A lone tyrosine was the only aromatic residue at the binding site on the target, a polymer-forming cytoskeletal protein from a Phycisphaerae bacterium. Around it lay small, aliphatic and amide residues, set in strands and a short loop. The binder was a 64-residue minibinder.

Target sequence: MTIVCLYCNKPQEVSRRAVQLTCKHCYKSLKVEDILIKQYEARRSIETCGMVVVEKRGHVVADRILCGGLIVRGKVKGAVTSRGSVLVGPEADLIGDVTAPALAVGAGAVLNGNYQIVPTQPE

Starting binder sequence: MRKYNVTFEDKDGNRYNLLIKGDRMFLSIKRAKAARATEPEEKTLEEVSRIVKKAGALLIILPN

The predicted pose of the binder on its target:
Amino acid sequence: MTIVCLYCNKPQEVSRRAVQLTCKHCYKSLKVEDILIKQYEARRSIETCGMVVVEKRGHVVADRILCGGLIVRGKVKGAVTSRGSVLVGPEADLIGDVTAPALAVGAGAVLNGNYQIVPTQPE
Amino acid sequence: MRKYNVTFEDKDGNRYNLLIKGDRMFLSIKRAKAARATEPEEKTLEEVSRIVKKAGALLIILPN
Repeated sequence: MTIVCLYCNKPQEVSRRAVQLTCKHCYKSLKVEDILIKQYEARRSIETCGMVVVEKRGHVVADRILCGGLIVRGKVKGAVTSRGSVLVGPEADLIGDVTAPALAVGAGAVLNGNYQIVPTQPE
Repeated sequence: MRKYNVTFEDKDGNRYNLLIKGDRMFLSIKRAKAARATEPEEKTLEEVSRIVKKAGALLIILPN
């Protein structure tokens, strides 16, 4: 499967069985598992090359979220850098600045912050 | 009330700043060779969708 490094933004092929690996370009350690948020969570950071999914009853507050993609059905507060799409579902809440290659905003979603669309670098 | 901005670039290096206030949208453009950005102009969602598509940015906004 293809992941994009959270730190150098370069793509690479990895085993579908990988949980954690070293980026072949910048040598930083990367988590690659998806993260599912079903309740209130407060963290300093969330970092994964996988998907972060915040369910309708989920609520995450973090200083920063570095992810391979973000789906918000519930509430998110924090600075988001996503290497994949950010999908803000209907009536979802996303507060904070966002950088991503793609953004979709659903009906009734509440957004506050500065959003920057930055295309993925081809290799 | 929605109150956010989205920035994106096209292949020619023009930079777009889309300010969203509730259901109203205002666009300013900094062309690559220009000294400064244009004054913000109000745009409809249909106009914004065409501009975003022509620029090649992956941005979809559903009506509120």

The structures and binding effects described here, however reasonable they appear, were computed and not measured.

In the starting model, binder strand 1 paired with the target backbone from G113 to I117, and binder strand 4 paired with target L103 and V105. Binder R2 and N64 hydrogen-bonded to the backbone of the target loop spanning G106 to A109. Each trial edited the baseline, meaning the best design up to that point, and was compared with it.

Trial 1 combined Y4V and P63E, and predicted affinity was far lower. Binder Y4, in strand 1, had rested against target L111 and Y115, while P63, in the terminal loop, only grazed target A107. The variant could not be placed reliably on the target. Valine may have been too short, or glutamate may have disturbed a backbone that proline had restrained, but the two effects could not be separated.

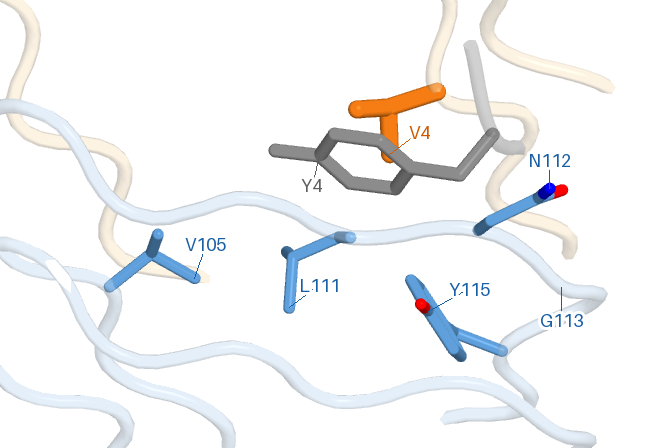
Y4V is shown with target V105, L111, N112, G113 and Y115, with the old side chain in gray, the new one in orange and target residues in blue. In every panel, a dashed line is a polar contact in that particular model; the text counts only contacts that most of the models share.

Trial 2, I60L, was predicted to impair binding severely. Binder I60, in strand 4, had made backbone hydrogen bonds with target L103 and V105 and leaned on A104. With leucine, no dependable complex emerged. The two residues are isomers, so shape was the likely cause: the β-branch of isoleucine suits an extended strand and may have held this one ready for pairing.

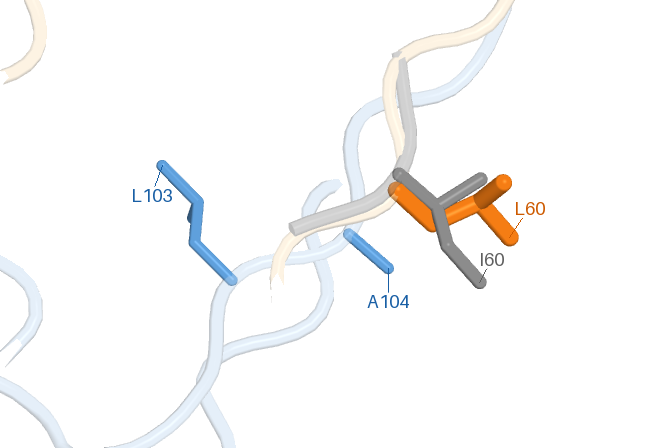
I60L is shown beside target L103 and A104.

In trial 3, L58K improved predicted binding and was carried forward. Like leucine, lysine at this loop position just before strand 4 lay against target A102 and kept the backbone pairing with L103, so the contacts did not explain the gain. Its slender chain may have supplied enough nonpolar surface while leaving a charged tip in water.

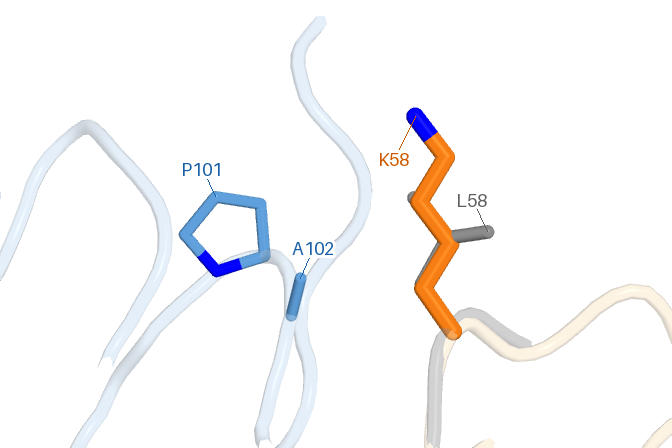
L58K is shown beside target P101 and A102.

Trial 4 introduced R2I, and computed binding went down. In the baseline, binder R2 reached from the N-terminal loop to hydrogen-bond with the backbone of target A109. Isoleucine, which has no side-chain donor, merely brushed A109, V110 and L111. This suggested that the exposed loop backbone was better served by a long polar partner.

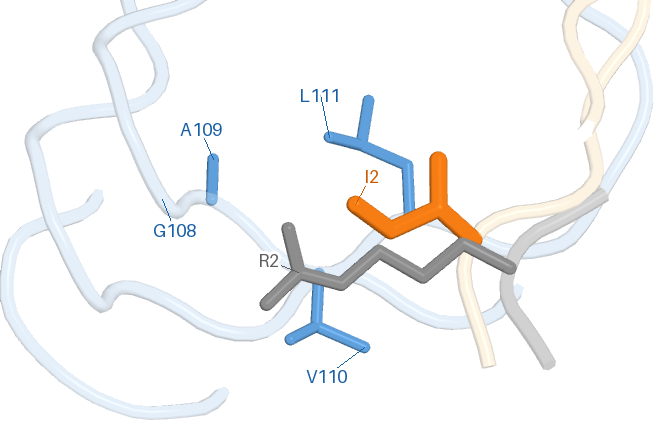
R2I is shown with target G108, A109, V110 and L111.

The edit in trial 5, N64F, underperformed in silico. The binder's terminal asparagine had hydrogen-bonded to the backbone of target G108, whereas phenylalanine made only glancing contact with A107 and G108. These small residues probably offered little surface on which to bury a ring.

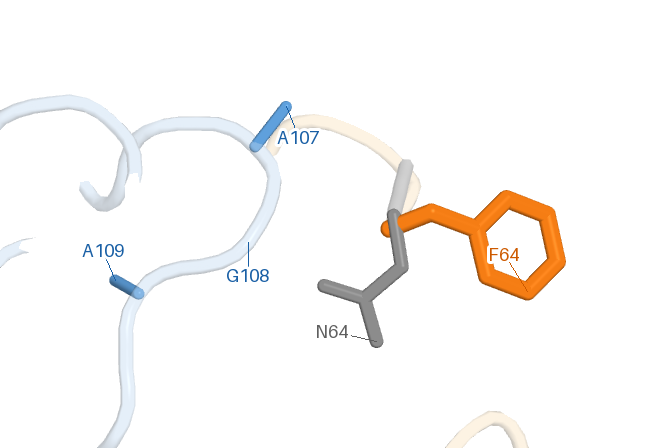
N64F is shown with target A107, G108 and A109.

With K3Q in trial 6, predicted affinity was essentially unchanged, and the edit was not kept. Both residues, in binder strand 1, skimmed target L111, N112 and G113. The positive charge at this position therefore seemed to contribute little.

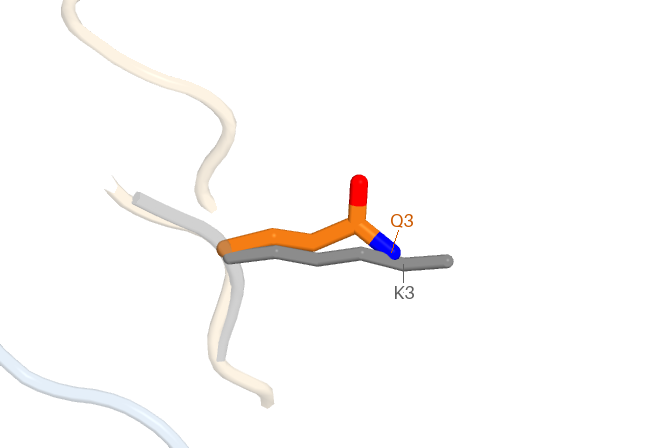
K3Q is shown with no target residue near enough to be drawn.

Trial 7 paired N5D with K58E and gave a large predicted loss. Binder N5 had paired with the backbone of target G113 and Y115 and hydrogen-bonded to N114, while K58 had engaged A102 and L103. The variant had no well-defined binding mode. Both edits placed carboxylates beside a site with no positive side chain to receive them, which may have been costly, although neither was tested alone.

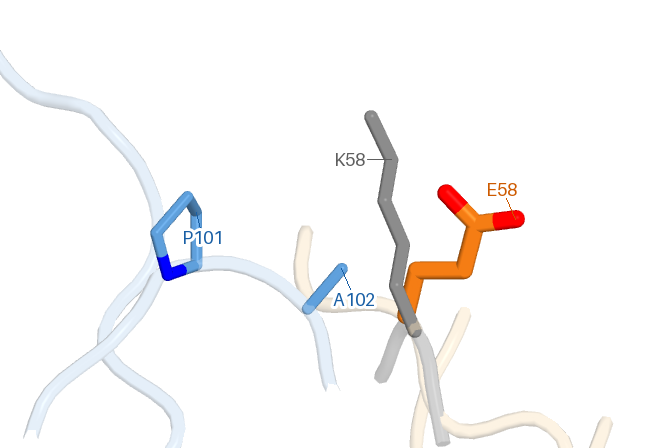
K58E is shown beside target P101 and A102.

In trial 8, F8R sent computed binding sharply down. Binder F8, in strand 1, touched target I117 only lightly in the baseline, yet the arginine variant could not be positioned with any certainty. So faint a contact hardly accounted for the result. The ring may instead have supported the binder's own fold, a role poorly suited to a charged residue.

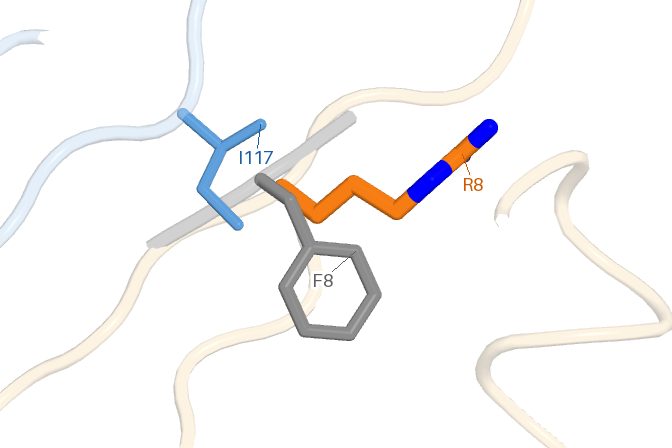
F8R is shown near target I117, with the variant superimposed on the earlier design's pose.

Trial 9 made K3H and N64Q together, a predicted gain that became the new baseline. Binder position 3 went from passing contact to backbone hydrogen bonds with target L111 and G113, extending the pairing of strand 1. At the other end of the chain, Q64 gave up the hydrogen bond to target G108 and remained only loosely beside it. The longer pairing was a plausible source of the gain, but neither edit could be credited individually.

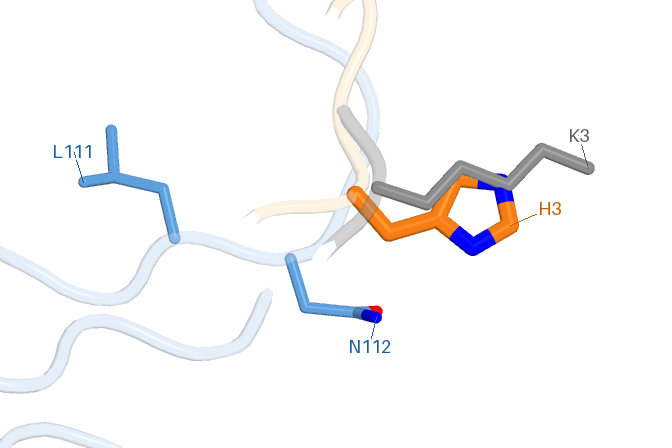
K3H is shown beside target L111 and N112.

Trial 10 combined R2K and Q64Y, which underperformed badly in silico. Arginine had hydrogen-bonded to the backbone of target G106 and A109, whereas lysine just skirted that loop and L111. Tyrosine exchanged a faint contact with target G108 for one with A107. Elsewhere, binder H3 lost its backbone bond with G113, Y4 its contact with N112, and I61 its contact with V105. Both binder strands appeared to have loosened, through either edit or both.

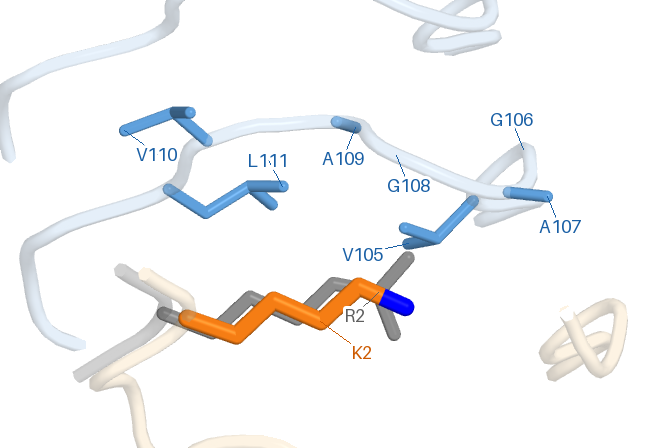
R2K is shown with the target stretch from V105 to L111.

Trial 11, Y4M, outperformed the baseline in silico and was retained. Methionine stayed against target L111 and Y115 but dropped the contact with N112, and binder V6 no longer lay against target I117. A shorter set of contacts did not explain the improvement. A flexible, nonpolar chain may simply have fitted between the target's leucine and tyrosine better than a rigid ring.

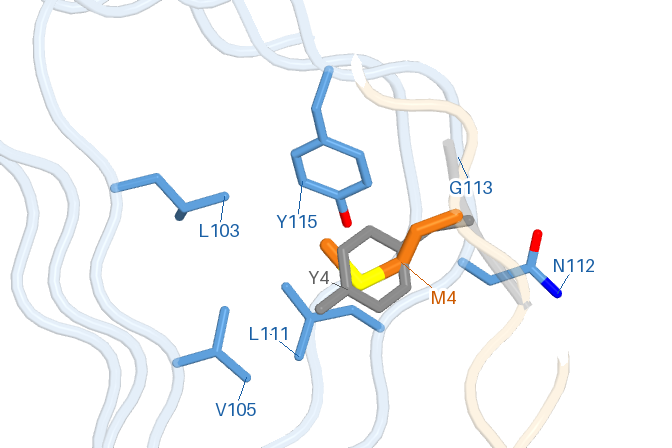
Y4M is shown with target L103, V105, L111, N112, G113 and Y115.

For L59K in trial 12, predicted affinity was much lower. Binder L59, in strand 4, had made a nonpolar contact with target L103, and the lysine variant yielded no trustworthy complex. The same substitution had been favorable one residue earlier, but here it probably forced a charge into a hydrophobic patch.

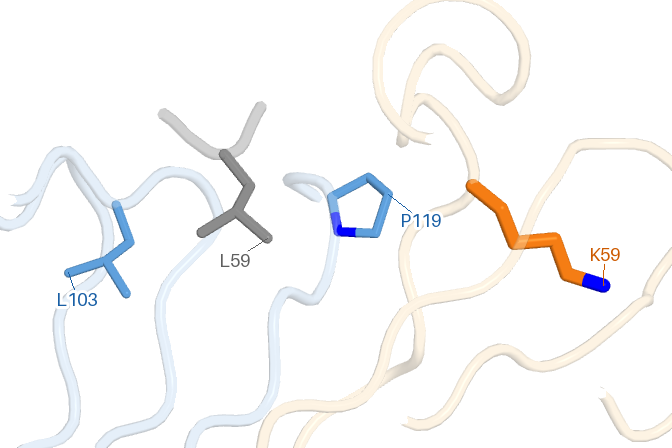
L59K is shown near target L103 and P119, with the variant superimposed on the earlier design's pose.

Trial 13 tested N5F, which left computed binding about level and was not adopted. Phenylalanine preserved the backbone pairing with target G113 and Y115 but could not make the hydrogen bond to N114. That bond thus appeared dispensable, at least when a ring took the place of the amide.

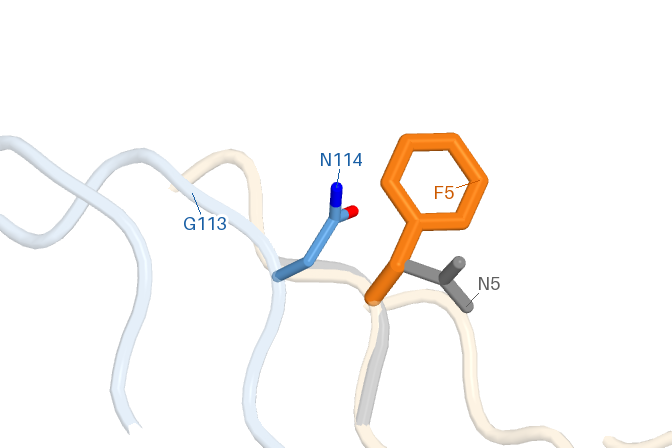
N5F is shown beside target G113 and N114.

In trial 14, R2M was predicted to impair binding. Methionine settled against target L111 in place of the arginine hydrogen bonds to G106 and A109. Binder M1 gained backbone pairing with A109 and L111, and Q64 gained a hydrogen bond to the G106 backbone. However, binder N5 lost its bond to N114, L62 its contact with A107, and P63 its backbone bond with G108. The new contacts apparently did not compensate for those lost around the target loop.

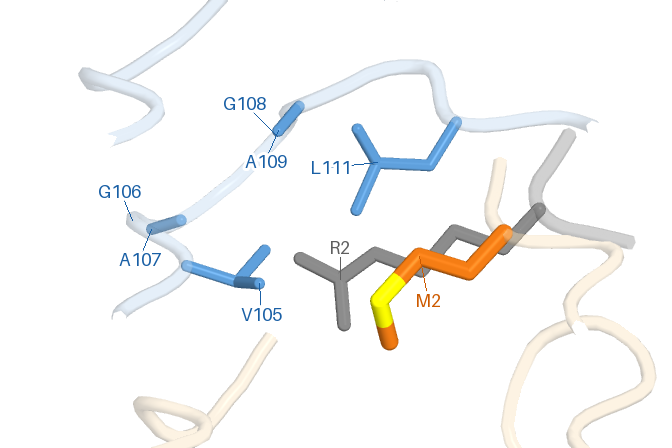
R2M is shown with target V105, G106, A107, G108, A109 and L111.

Trial 15 combined H3K and D12N, with no appreciable change in predicted affinity, and the baseline stood. Lysine kept the backbone bonds with target L111 and G113, while binder loop position 12 had no lasting target contact in either form. The extended pairing therefore did not require histidine, another reason not to attribute the gain in trial 9 to K3H alone.

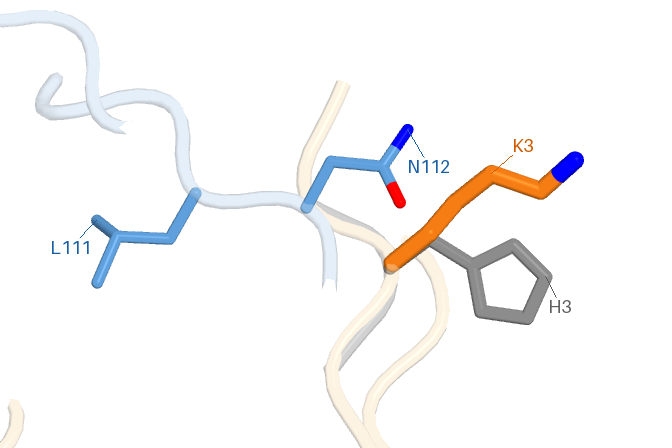
H3K is shown beside target L111 and N112.

With N5I and T7A in trial 16, computed binding went down steeply. Both strand 1 positions kept their backbone pairing, with target G113, Y115 and I117 between them, and binder V6 regained contact with I117. The hydrogen bond to N114 disappeared, as did the contacts of binder L62 with A107 and P63 with G108. Since N5F had shed the N114 bond harmlessly, that loss was an unlikely explanation. Alanine's weaker preference for strands, or a poor fit of isoleucine, may have been responsible.

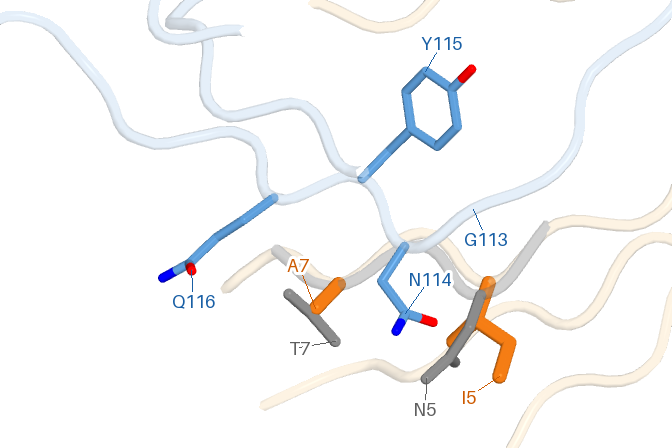
N5I and T7A are shown with target G113, N114, Y115 and Q116.

Trial 17, K58W, produced a large predicted loss. Tryptophan retained the contact with target A102 and the pairing with L103, while binder M1 gained a backbone bond with L111 and F8 closed against I117. Around the target loop, however, binder R2 lost its bond to A109, L62 its contact with A107, and P63 its bond with G108. The bulky ring may have shifted the binder enough to weaken the far end of the interface.

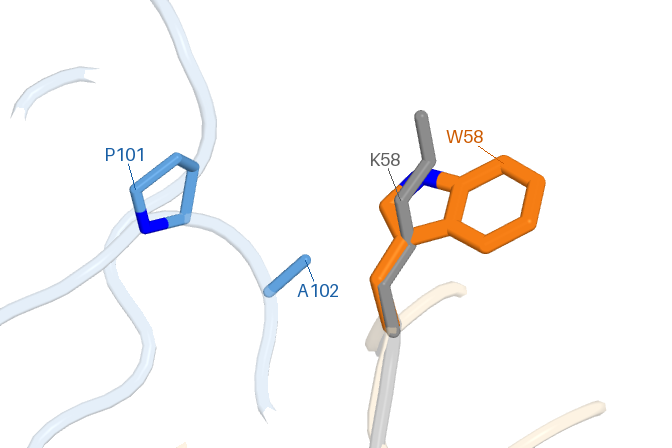
K58W is shown beside target P101 and A102.

In trial 18, M4H left predicted affinity far lower. Methionine had nestled against target L111 and Y115, and with histidine the model gave no credible bound arrangement. Tyrosine had been tolerated here, so a ring as such was not the obstacle. The smaller, more polar imidazole was probably a poor match for this hydrophobic surface.

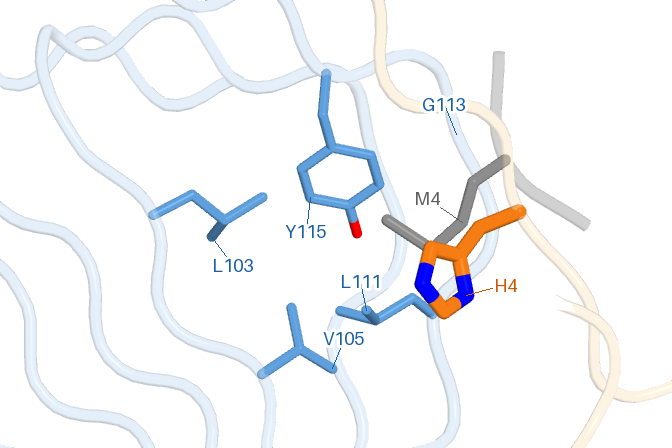
M4H is shown with target L103, V105, L111, G113 and Y115.

Trial 19 made R2K alone, and it underperformed in silico. Lysine lay against target V105 and L111 instead of hydrogen-bonding to G106 and A109, and binder L62 and P63 lost their contacts with A107 and G108. Positive charge was evidently insufficient, which pointed to the broad hydrogen-bonding guanidinium group of arginine. The loss was smaller than in trial 10, hinting that Q64Y had added to it there, although the baselines differed.

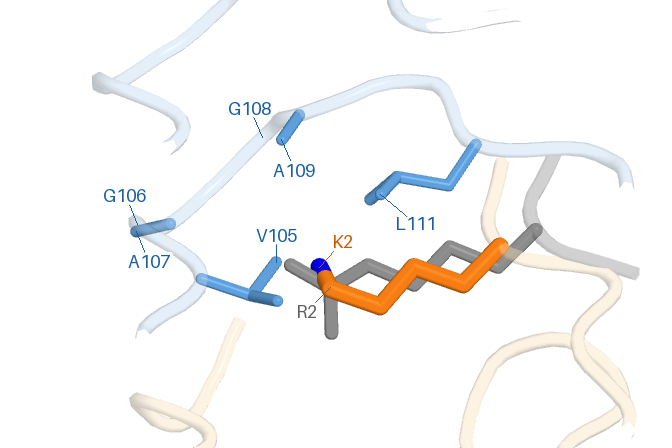
R2K is shown with target V105, G106, A107, G108, A109 and L111.

The best design overall came from trial 11 and carried K3H, Y4M, L58K and N64Q. Its predicted binding was far better than that of the starting design, and its interface was modelled with confidence.

Final binder sequence: MRHMNVTFEDKDGNRYNLLIKGDRMFLSIKRAKAARATEPEEKTLEEVSRIVKKAGAKLIILPQ

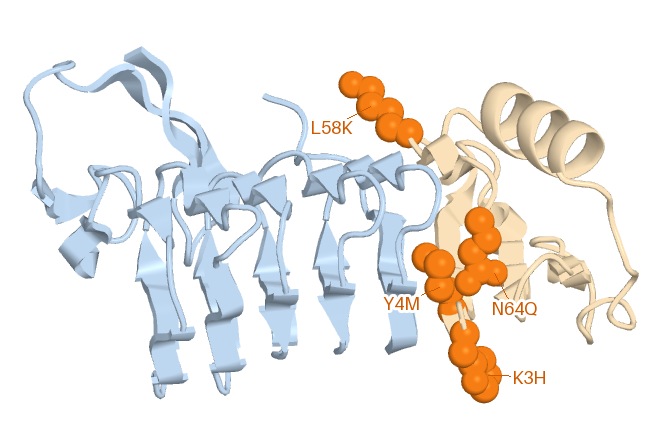
The whole final complex is shown with the target in pale blue, the binder in pale orange and the side chains that differ from the start as orange spheres.

Overall, the predictions favored a binder that paired with two target strands and held the loop between them. Binder H3, N5 and T7 supplied backbone bonds along target L111 to I117, with V6 against Y115. Binder K58, I60 and L62 did the same along L103 and V105, with I61 against V105 and P63 bonded to G108. The preferred side chains were arginine at position 2 for the loop backbone, a flexible hydrophobic methionine at 4 for L111 and Y115, phenylalanine at 8, lysine at 58, nonpolar leucine at 59 for L103, and β-branched isoleucine at 60. Position 3 accepted several polar residues, and position 5 accepted asparagine or phenylalanine.

The predictions disfavored replacing R2, even with lysine, as well as histidine at 4, a positive charge at 8 or 59, leucine at 60, and large aromatic rings at 58 or 64. The pairs Y4V with P63E, N5D with K58E, and N5I with T7A were also strongly disfavored, although the responsible edit in each remained unknown.